The target was thioredoxin from Alteribacillus.

Target sequence: MENETSILLFSKEENLYEEKPYYQALLHLNKQCGNEEMNIKIVSANNNDLVKYLGIKTFPSLYVMEGKNMQSVYEGEADSFNIETFLKKNIRCEKGKEMND

Starting antibody Fv, with heavy (HC) and light (LC) chains each numbered sequentially: VH: QVQLVQSGAEVKKPGASVKVSCRASGYTFLLYLISWVRQAPGQGLEWMGWISPLEGNTDYSQKLQGRVTMTTDTSTNTVYMELRTLQSDDTAVYYCARLYATEERGYDWYEITVWGQGTTVTVSS VL: DVVMTQSPLSLPVTLGQPASISCRSSQSLVSSNGITLLNWFQQGPGQSPRRLIYKASNRASGVPDRFSGSGSGTDFTLKISRVEAEDVGVYYCMQNLQSPWTFGGGTKVEIK

Predicted complex (target, then binder):
């Protein structure tokens, strides 16, 4: 429970078109990570206490969390391949648990 | 918890249009497609099509092509289905349903995972 | 369009006894990569449908293990090993292999 992986995308609502590669990468990750929902949350840039507390200055920013601990951050180019590569390195997902044979 | 909450019942005359809303909560709206399915009184289920909130693209049942339009509002996590030129046989309960995109062995497909509560649309003179 | 045919249309059952519902498709529901795209939904009285089985035999989360799906190609079966009062409703098969997605006509399960 405390070690559950979660993914936070810090996003500006008005920039969704420019941020689309981040969403596309997250969609692809969600598709590949079995029947359980990934813990993926979109955090708005506007008036959000978490943005202020963490001092988030770059939007979009993609954070991988283990429980409450920040593990890694992606703030690079809006390129879905590079974002997927980041996610694959930092997220462990297994498609279903039917592989016990 | 994942929820799809639809707008209230509608009574329409033949030739009119209806626009049904489906508000999503409890999940990341842009990461799932929404499908619409209807059920005429005493009848089975009929697939109407789907929309991707992220991409804005749609796939409509050929039977309804030209009469149906699906749109989204990402600021309110809401999908709309509009059916135009209503006839009496469009009387039905209209459901929205969340689609889960999945992949296995290089094949991609969508599965219906969560249904809204339904919206009764009655078309009568 | 893929035609989905269910039988029986009505299935009165005794509590605690097994029930079996058949679904037949007009063409194979197996994808090019060997995935069978057949689903079962349950719709209780006055309720929305809910997901029961996907990929012919996989139970959705929260579905009791008394429900099982089987079959491949064009012939599919949903079984309830011991019917309970809450199982009353209409059961639908659906193919999601190709557009338009199509449903069977439904099987109404009733307690006699």
């Amino acid at each position: 429970m405390e070690n559950e992986t979660s993914i936070l995308l810090f996003s500006k609502e008005e920039n969704l078109y420019e941020e689309k590669p981040y969403y596309q990468a997250l969609l692809h990750l969600n598709k590949q990570c079995g029947n359980e929902e990934m813990n993926i949350k979109i955090v708005s840039a506007n008036n959000n206490d978490l943005v202020k507390y963490l001092g988030i200055k770059t939007f979009p920013s993609l954070y991988v969390m283990e429980g409450k601990n920040m593990q890694s951050v992606y703030e690079g180019e809006a390129d879905s391949f590079n974002i997927e590569t980041f996610l694959k390195k930092n997220i462990r997902c297994e498609k279903g648990k039917e592989m016990n044979d | 918890q994942v929820q799809l909450v639809q707008s209230g019942a509608e009574v329409k005359k033949p030739g009119a249009s209806v626009k049904v809303s489906c508000r999503a909560s409890g999940y990341t709206f842009l990461l799932y497609l929404i499908s619409w399915v209807r059920q005429a009184p005493g009848q089975g289920l009929e697939w109407m099509g789907w929309i991707s909130p992220l991409e804005g693209n749609t796939d409509y049942s050929q039977k309804l092509q030209g009469r149906v339009t699906m749109t989204t509002d990402t600021s309110t996590n809401t999908v709309y289905m509009e059916l135009r030129t209503l006839q009496s046989d469009d009387t039905a309960v209209y459901y929205c349903a969340r689609l889960y995109a999945t992949e296995e062995r290089g094949y991609d497909w969508y599965e219906i995972t969560v249904w809204g509560q339904g919206t009764t649309v009655t078309v009568s003179s | 369009d893929v035609v989905m045919t269910q039988s029986p249309l009505s299935l009165p059952v005794t509590l605690g006894q097994p029930a079996s519902i058949s679904c037949r498709s007009s063409q194979s529901l197996v994808s090019s990569n060997g995935i069978t795209l057949l689903n079962w939904f349950q719709q209780g009285p006055g309720q929305s449908p809910r997901r029961l089985i996907y990929k012919a035999s996989n139970r959705a989360s929260g579905v009791p293990d008394r429900f099982s799906g089987s079959g491949s190609g064009t012939d599919f079966t949903l079984k309830i090993s011991r019917v309970e009062a809450e199982d009353v409703g209409v059961y639908y098969c659906m193919q999601n292999l190709q557009s338009p997605w199509t449903f069977g006509g439904g099987t109404k399960v009733e307690i006699k």

The structures and binding effects, however plausible, were predicted rather than measured.

The first design changed HC threonine 28 to tyrosine and LC tyrosine 54 to leucine, and the predicted hold on the target loosened. HC Thr28, in CDR-H1, had hydrogen-bonded to the backbone of target Ile40 and rested against Ile42, while framework LC Tyr54 had only grazed target Asn35. The variant had no reliable pose to explain the loss, and the starting antibody remained the working design.

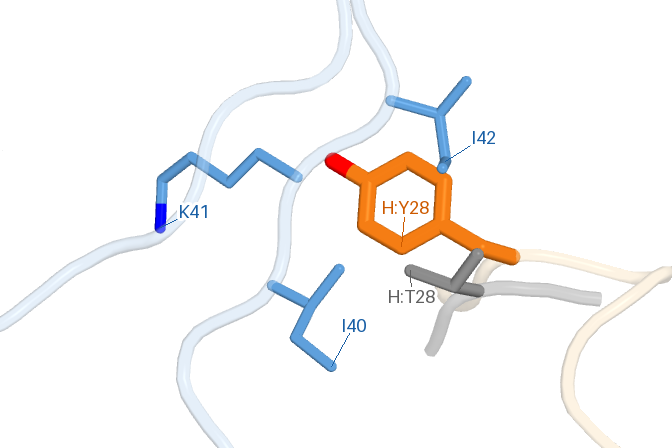
HC threonine 28 to tyrosine near target Ile40, Lys41 and Ile42, with the old side chain gray, the new one orange and target residues blue. Each close-up shows one of several predicted models, with close polar atoms joined by dashes; the description keeps to bonds found in a majority of the models.

A design with HC tyrosine 100 to phenylalanine and HC threonine 102 to valine, both in CDR-H3, was the stronger predicted binder. Position 100 gave up a hydrogen bond to the target's Gly34 backbone but spread across Asn30, Gly34, Asn35 and Glu36. HC Val102 met target Met99, where threonine had merely brushed Lys31. Each substitution removed a hydroxyl, perhaps making burial easier, and both entered the working design.

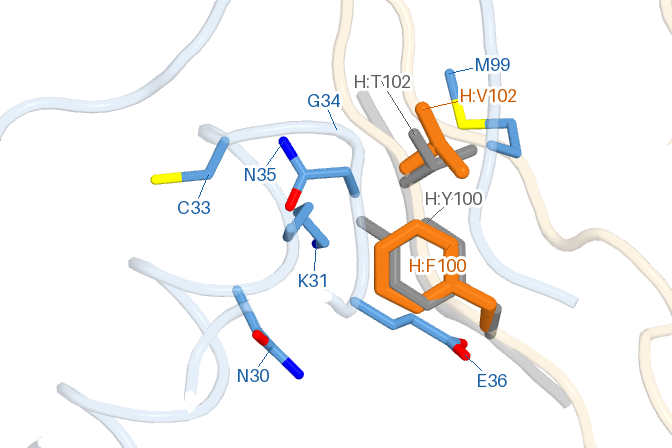
HC tyrosine 100 to phenylalanine and threonine 102 to valine, with target Asn30, Gly34, Asn35, Glu36 and Met99.

So here was the deal with HC alanine 101 to tryptophan: it was predicted to bind far worse. The alanine had sat against Lys31 on a target helix, and a large indole probably could not fit there, though no trustworthy pose emerged to show it. Alanine stayed.

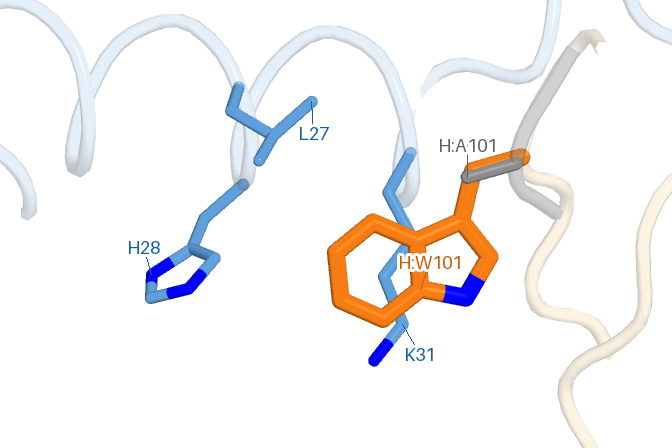
HC alanine 101 to tryptophan, with target Leu27, His28 and Lys31.

Taken on its own, HC phenylalanine 100 to leucine appeared to favor binding in the model. Leucine touched only target Asn35 and Glu37, but the pose shifted. HC Tyr32 gained a hydrogen bond to target Glu37, HC Arg98 moved its salt bridge from target Glu36 to Glu37, and HC Leu54 reached target Leu27. The smaller side chain may have let its neighbors settle better, and it joined the working design.

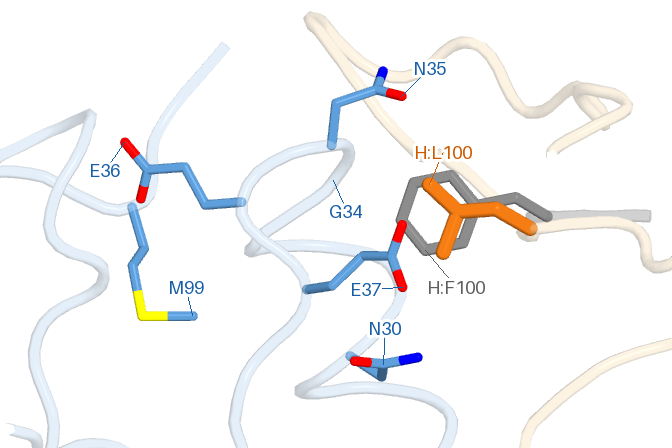
HC phenylalanine 100 to leucine, with target Asn30 and the Gly34 to Glu37 loop.

With HC tyrosine 32 to phenylalanine and HC leucine 100 to glutamate, the computed hold loosened sharply, leaving no dependable pose. The first substitution removed the hydroxyl that had bonded to target Asn30 and Glu37, and the second put a negative charge near an acidic loop. Either could have been responsible, and neither was kept.

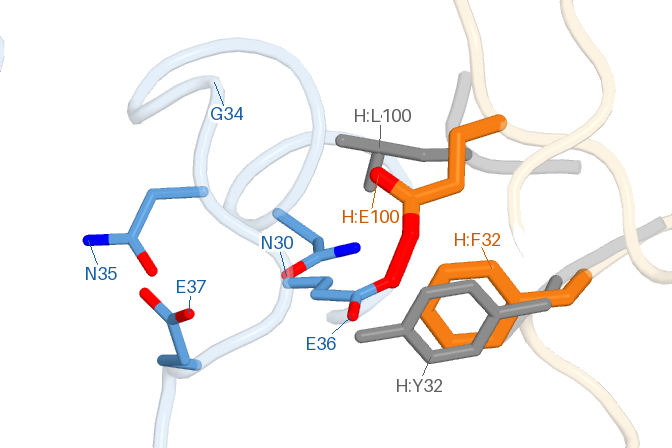
HC tyrosine 32 to phenylalanine and leucine 100 to glutamate, with target Asn30, Asn35, Glu36 and Glu37.

The variant with HC asparagine 57 to aspartate was predicted to be neither stronger nor weaker than the working design. Neither side chain at this CDR-H2 position made lasting contact with the target, which probably explained the indifference. The working design stood.

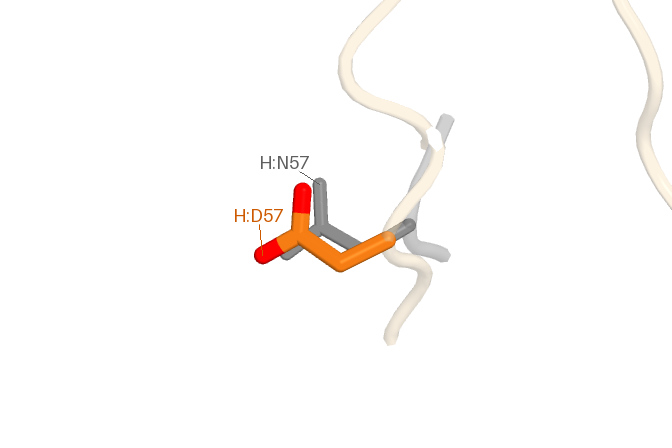
HC asparagine 57 to aspartate, with no target residue close enough to draw.

Then came HC leucine 100 to histidine, HC valine 102 to threonine and LC serine 99 to threonine, a combination predicted to bind worse. HC His100 bonded to the target's Gly34 backbone, but HC Leu54 lost target Leu27 and HC Glu111 lost its hydrogen bond to target Asn35. HC position 102 made only glancing contact either way, and LC position 99 had no steady partner. The new bond apparently did not repay the losses, and all three were dropped.

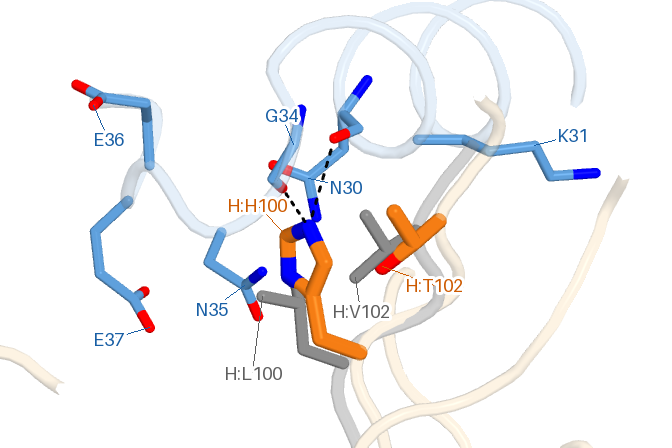
HC leucine 100 to histidine and valine 102 to threonine, with target Asn30, Lys31, Gly34 and Asn35.

Taken together, HC threonine 28 to valine, asparagine 57 to aspartate and glutamate 103 to isoleucine appeared to favor binding in the model. HC Val28 stayed against target Ile42 but gave up the bond to Ile40. HC Ile103 preserved the backbone-to-backbone hydrogen bond and packing with target Lys31, reached Gln32 and Asp101, and bonded through its backbone to Asn100. Elsewhere, HC Leu31 picked up target Tyr23, and HC Asp108 settled against target Lys31.

Since HC Asp57 had been neutral alone and still had no steady partner, the gain probably came from one or both nonpolar substitutions. All three passed into the working design.

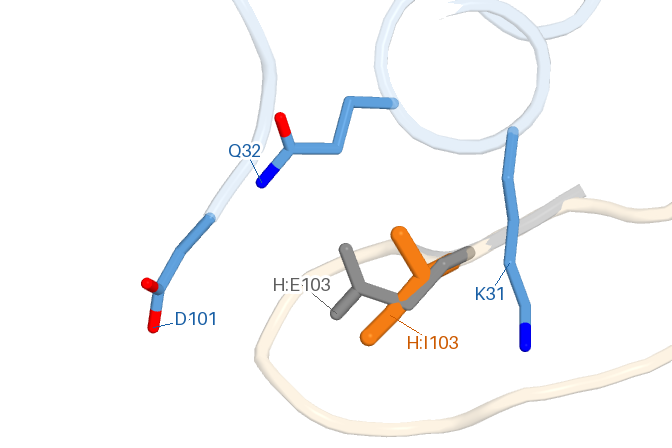
HC glutamate 103 to isoleucine, with target Lys31, Gln32 and Asp101.

With HC leucine 31 to histidine and HC leucine 54 to lysine, the predicted hold loosened greatly. HC Leu31 had nestled among target Tyr23, Leu26, Leu27 and Ile40, while HC Leu54 had covered target Lys20, Tyr23, Gln24 and Leu27. Polar groups likely suited this largely hydrophobic face poorly, although the variant could not be placed with confidence. Both leucines stayed.

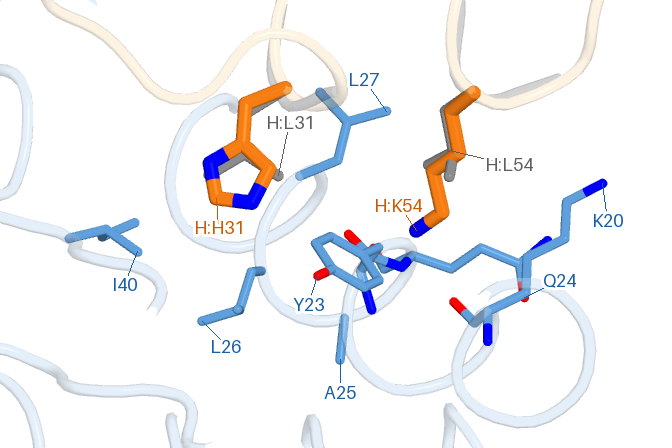
HC leucine 31 to histidine and leucine 54 to lysine, laid onto the earlier pose, with target Lys20, Tyr23, Leu26, Leu27 and Ile40.

A design with HC leucine 100 to lysine and HC isoleucine 103 to glutamate came out about level in predicted binding. Where leucine had rested on target Gly34 and Asn35, lysine donated hydrogen bonds to the backbone of Asn30, Gly34 and Glu36. HC Glu103 retained only target Lys31, and HC Glu111 lost its bond to target Asn35. Gains and losses may have cancelled, and the working design was unchanged.

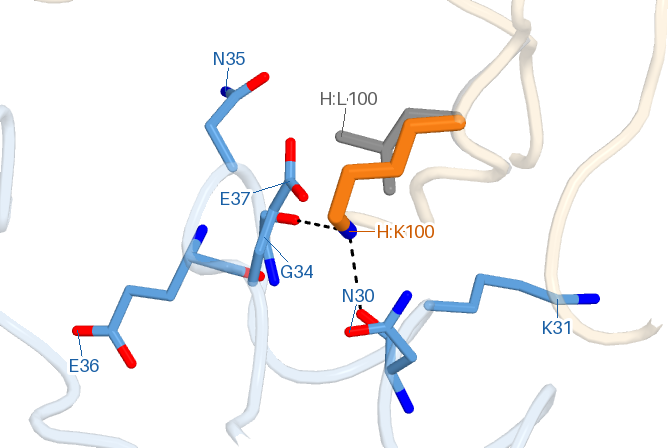
HC leucine 100 to lysine, with target Asn30 and the Gly34 to Glu37 loop.

As for HC leucine 30 to alanine, it was predicted to bind worse. Leucine had bridged target Leu16 and Tyr23, whereas alanine reached only Tyr23. This single substitution suggested that the reach to Leu16 mattered, and leucine was retained.

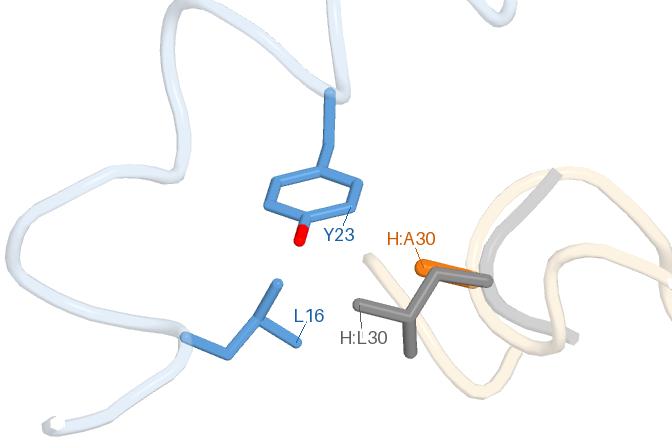
HC leucine 30 to alanine, with target Leu16 and Tyr23.

As a group, HC leucine 30 to phenylalanine, leucine 54 to tyrosine and isoleucine 103 to aspartate appeared to disfavor binding strongly in the model. HC Phe30 traded target Leu16 for Ile42, HC Tyr54 kept only target Leu27, and HC Asp103 lost target Asn100 and Asp101. HC Tyr32 also lost both hydrogen bonds. The rings may have fitted the helix poorly, but their share of the loss was unclear, and nothing was kept.

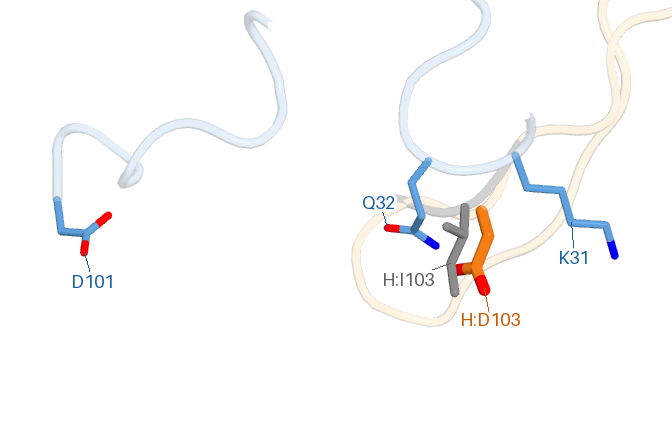
HC isoleucine 103 to aspartate, with target Lys31, Gln32 and Asp101.

With HC glutamate 55 to aspartate and HC alanine 101 to glutamate, the expected hold loosened. HC Glu55 had formed a salt bridge with target Lys20 and a hydrogen bond to Gln24, and aspartate, one carbon shorter, sustained neither. HC Glu101 gained a salt bridge to target Lys31, but HC Asp108 stopped packing there and HC Leu54 slipped off target Leu27. The new charge pair seemed insufficient compensation, and both substitutions were discarded.

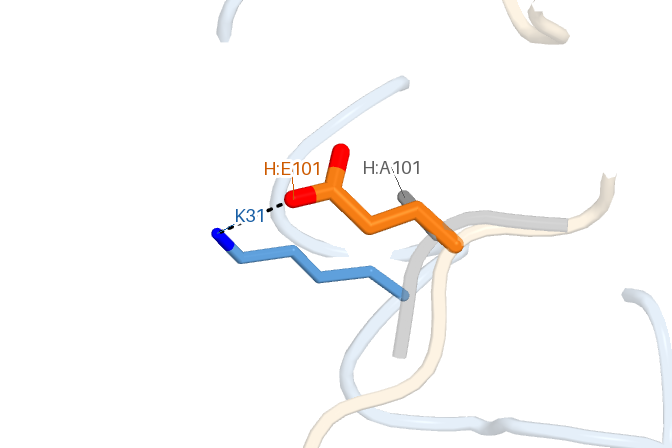
HC alanine 101 to glutamate, with target Lys31.

A variant carrying HC leucine 54 to isoleucine, HC leucine 100 to phenylalanine and LC tyrosine 54 to aspartate was a much weaker predicted binder. HC Ile54 lost target Gln24 and Leu27, and LC Asp54 left target Asn35. HC Phe100, already bettered by leucine, spread over the target loop again, while HC Tyr32 lost its bonds to target Asn30 and Glu37. Target Glu36 paired with LC Arg51 but also lay near the like-charged HC Glu111. No single cause could be isolated, and the working design stood.

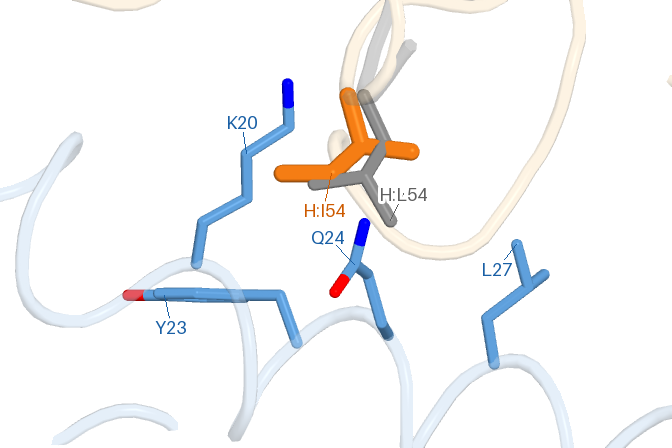
HC leucine 54 to isoleucine, with target Lys20, Tyr23, Gln24 and Leu27.

And here was the deal with HC leucine 30 to isoleucine plus HC leucine 54 to valine: predicted binding was far worse. HC Ile30 missed target Leu16, HC Val54 only skimmed target Lys20 and Leu27, and HC Leu31 lost target Tyr23. Both replacements were hydrophobic but branched close to the backbone, so shape and reach seemed to matter as well. The leucines remained.

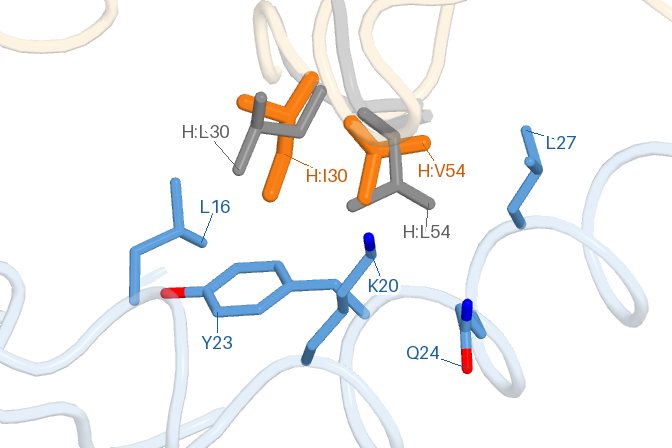
HC leucine 30 to isoleucine and leucine 54 to valine, with target Leu16, Lys20, Tyr23, Gln24 and Leu27.

Paired together, HC leucine 100 to tyrosine and HC alanine 101 to glutamate appeared to disfavor binding heavily in the model. HC Tyr100 bonded to the backbone of target Asn30, Asn35 and Glu36, and HC Glu101 again paired with target Lys31. Yet HC Tyr32 lost target Glu37, and HC Leu54 lost target Leu27. The larger side chains may have won their bonds by displacing neighbors, and neither was adopted.

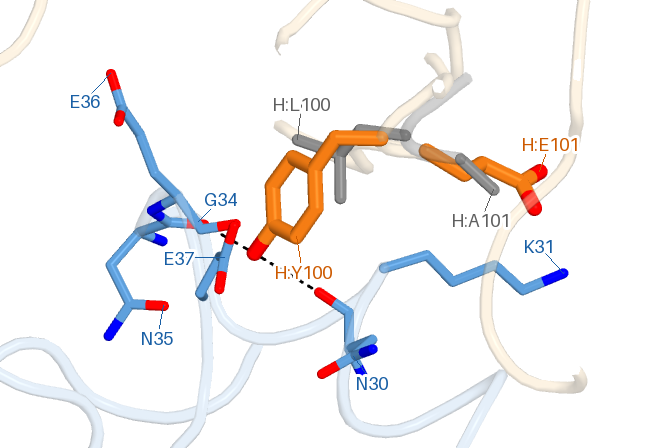
HC leucine 100 to tyrosine and alanine 101 to glutamate, with target Asn30, Lys31 and the Gly34 to Glu37 loop.

The best design overall was therefore the eighth, with HC Val28, Asp57, Leu100, Val102 and Ile103. It had a confidently modelled interface and was predicted to bind far better than the starting antibody.

Final sequence: VH: QVQLVQSGAEVKKPGASVKVSCRASGYVFLLYLISWVRQAPGQGLEWMGWISPLEGDTDYSQKLQGRVTMTTDTSTNTVYMELRTLQSDDTAVYYCARLLAVIERGYDWYEITVWGQGTTVTVSS VL: DVVMTQSPLSLPVTLGQPASISCRSSQSLVSSNGITLLNWFQQGPGQSPRRLIYKASNRASGVPDRFSGSGSGTDFTLKISRVEAEDVGVYYCMQNLQSPWTFGGGTKVEIK

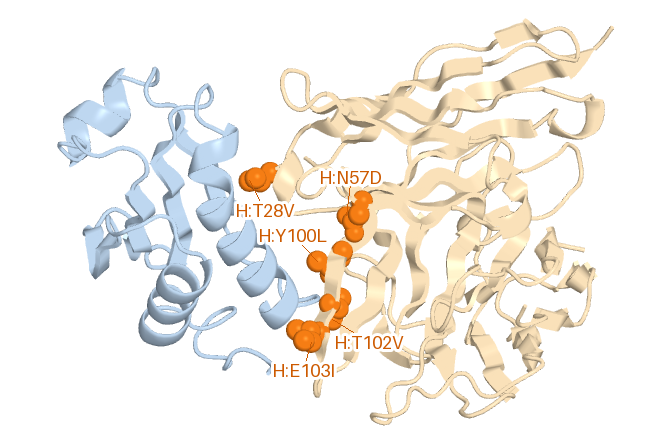
The final complex, with the target pale blue, the binder pale orange and side chains differing from the start as orange spheres.

So what did this target want? The predictions favored leucines at HC 30, 31 and 54 against its hydrophobic face of Leu16, Tyr23, Leu26, Leu27 and Ile40, with HC Val28 alongside on target Ile42. Around that core, the favored design had HC Glu55 long enough to reach target Lys20, HC Tyr32 bonding to target Asn30 and Glu37, and salt bridges from HC Arg98 to target Glu37 and HC Asp108 to target Lys31. HC Glu111, LC Arg51 and LC Tyr54 gathered around target Asn35.

In CDR-H3, the predictions favored modest nonpolar side chains: leucine at 100, alanine at 101, and valine and isoleucine at 102 and 103, though those last two were never tested alone. They argued against bulk at HC 101, a return to rings at HC 100, and shortening or reshaping the core leucines. Above all, they gave little reward for new hydrogen bonds or salt bridges that came at the expense of existing packing.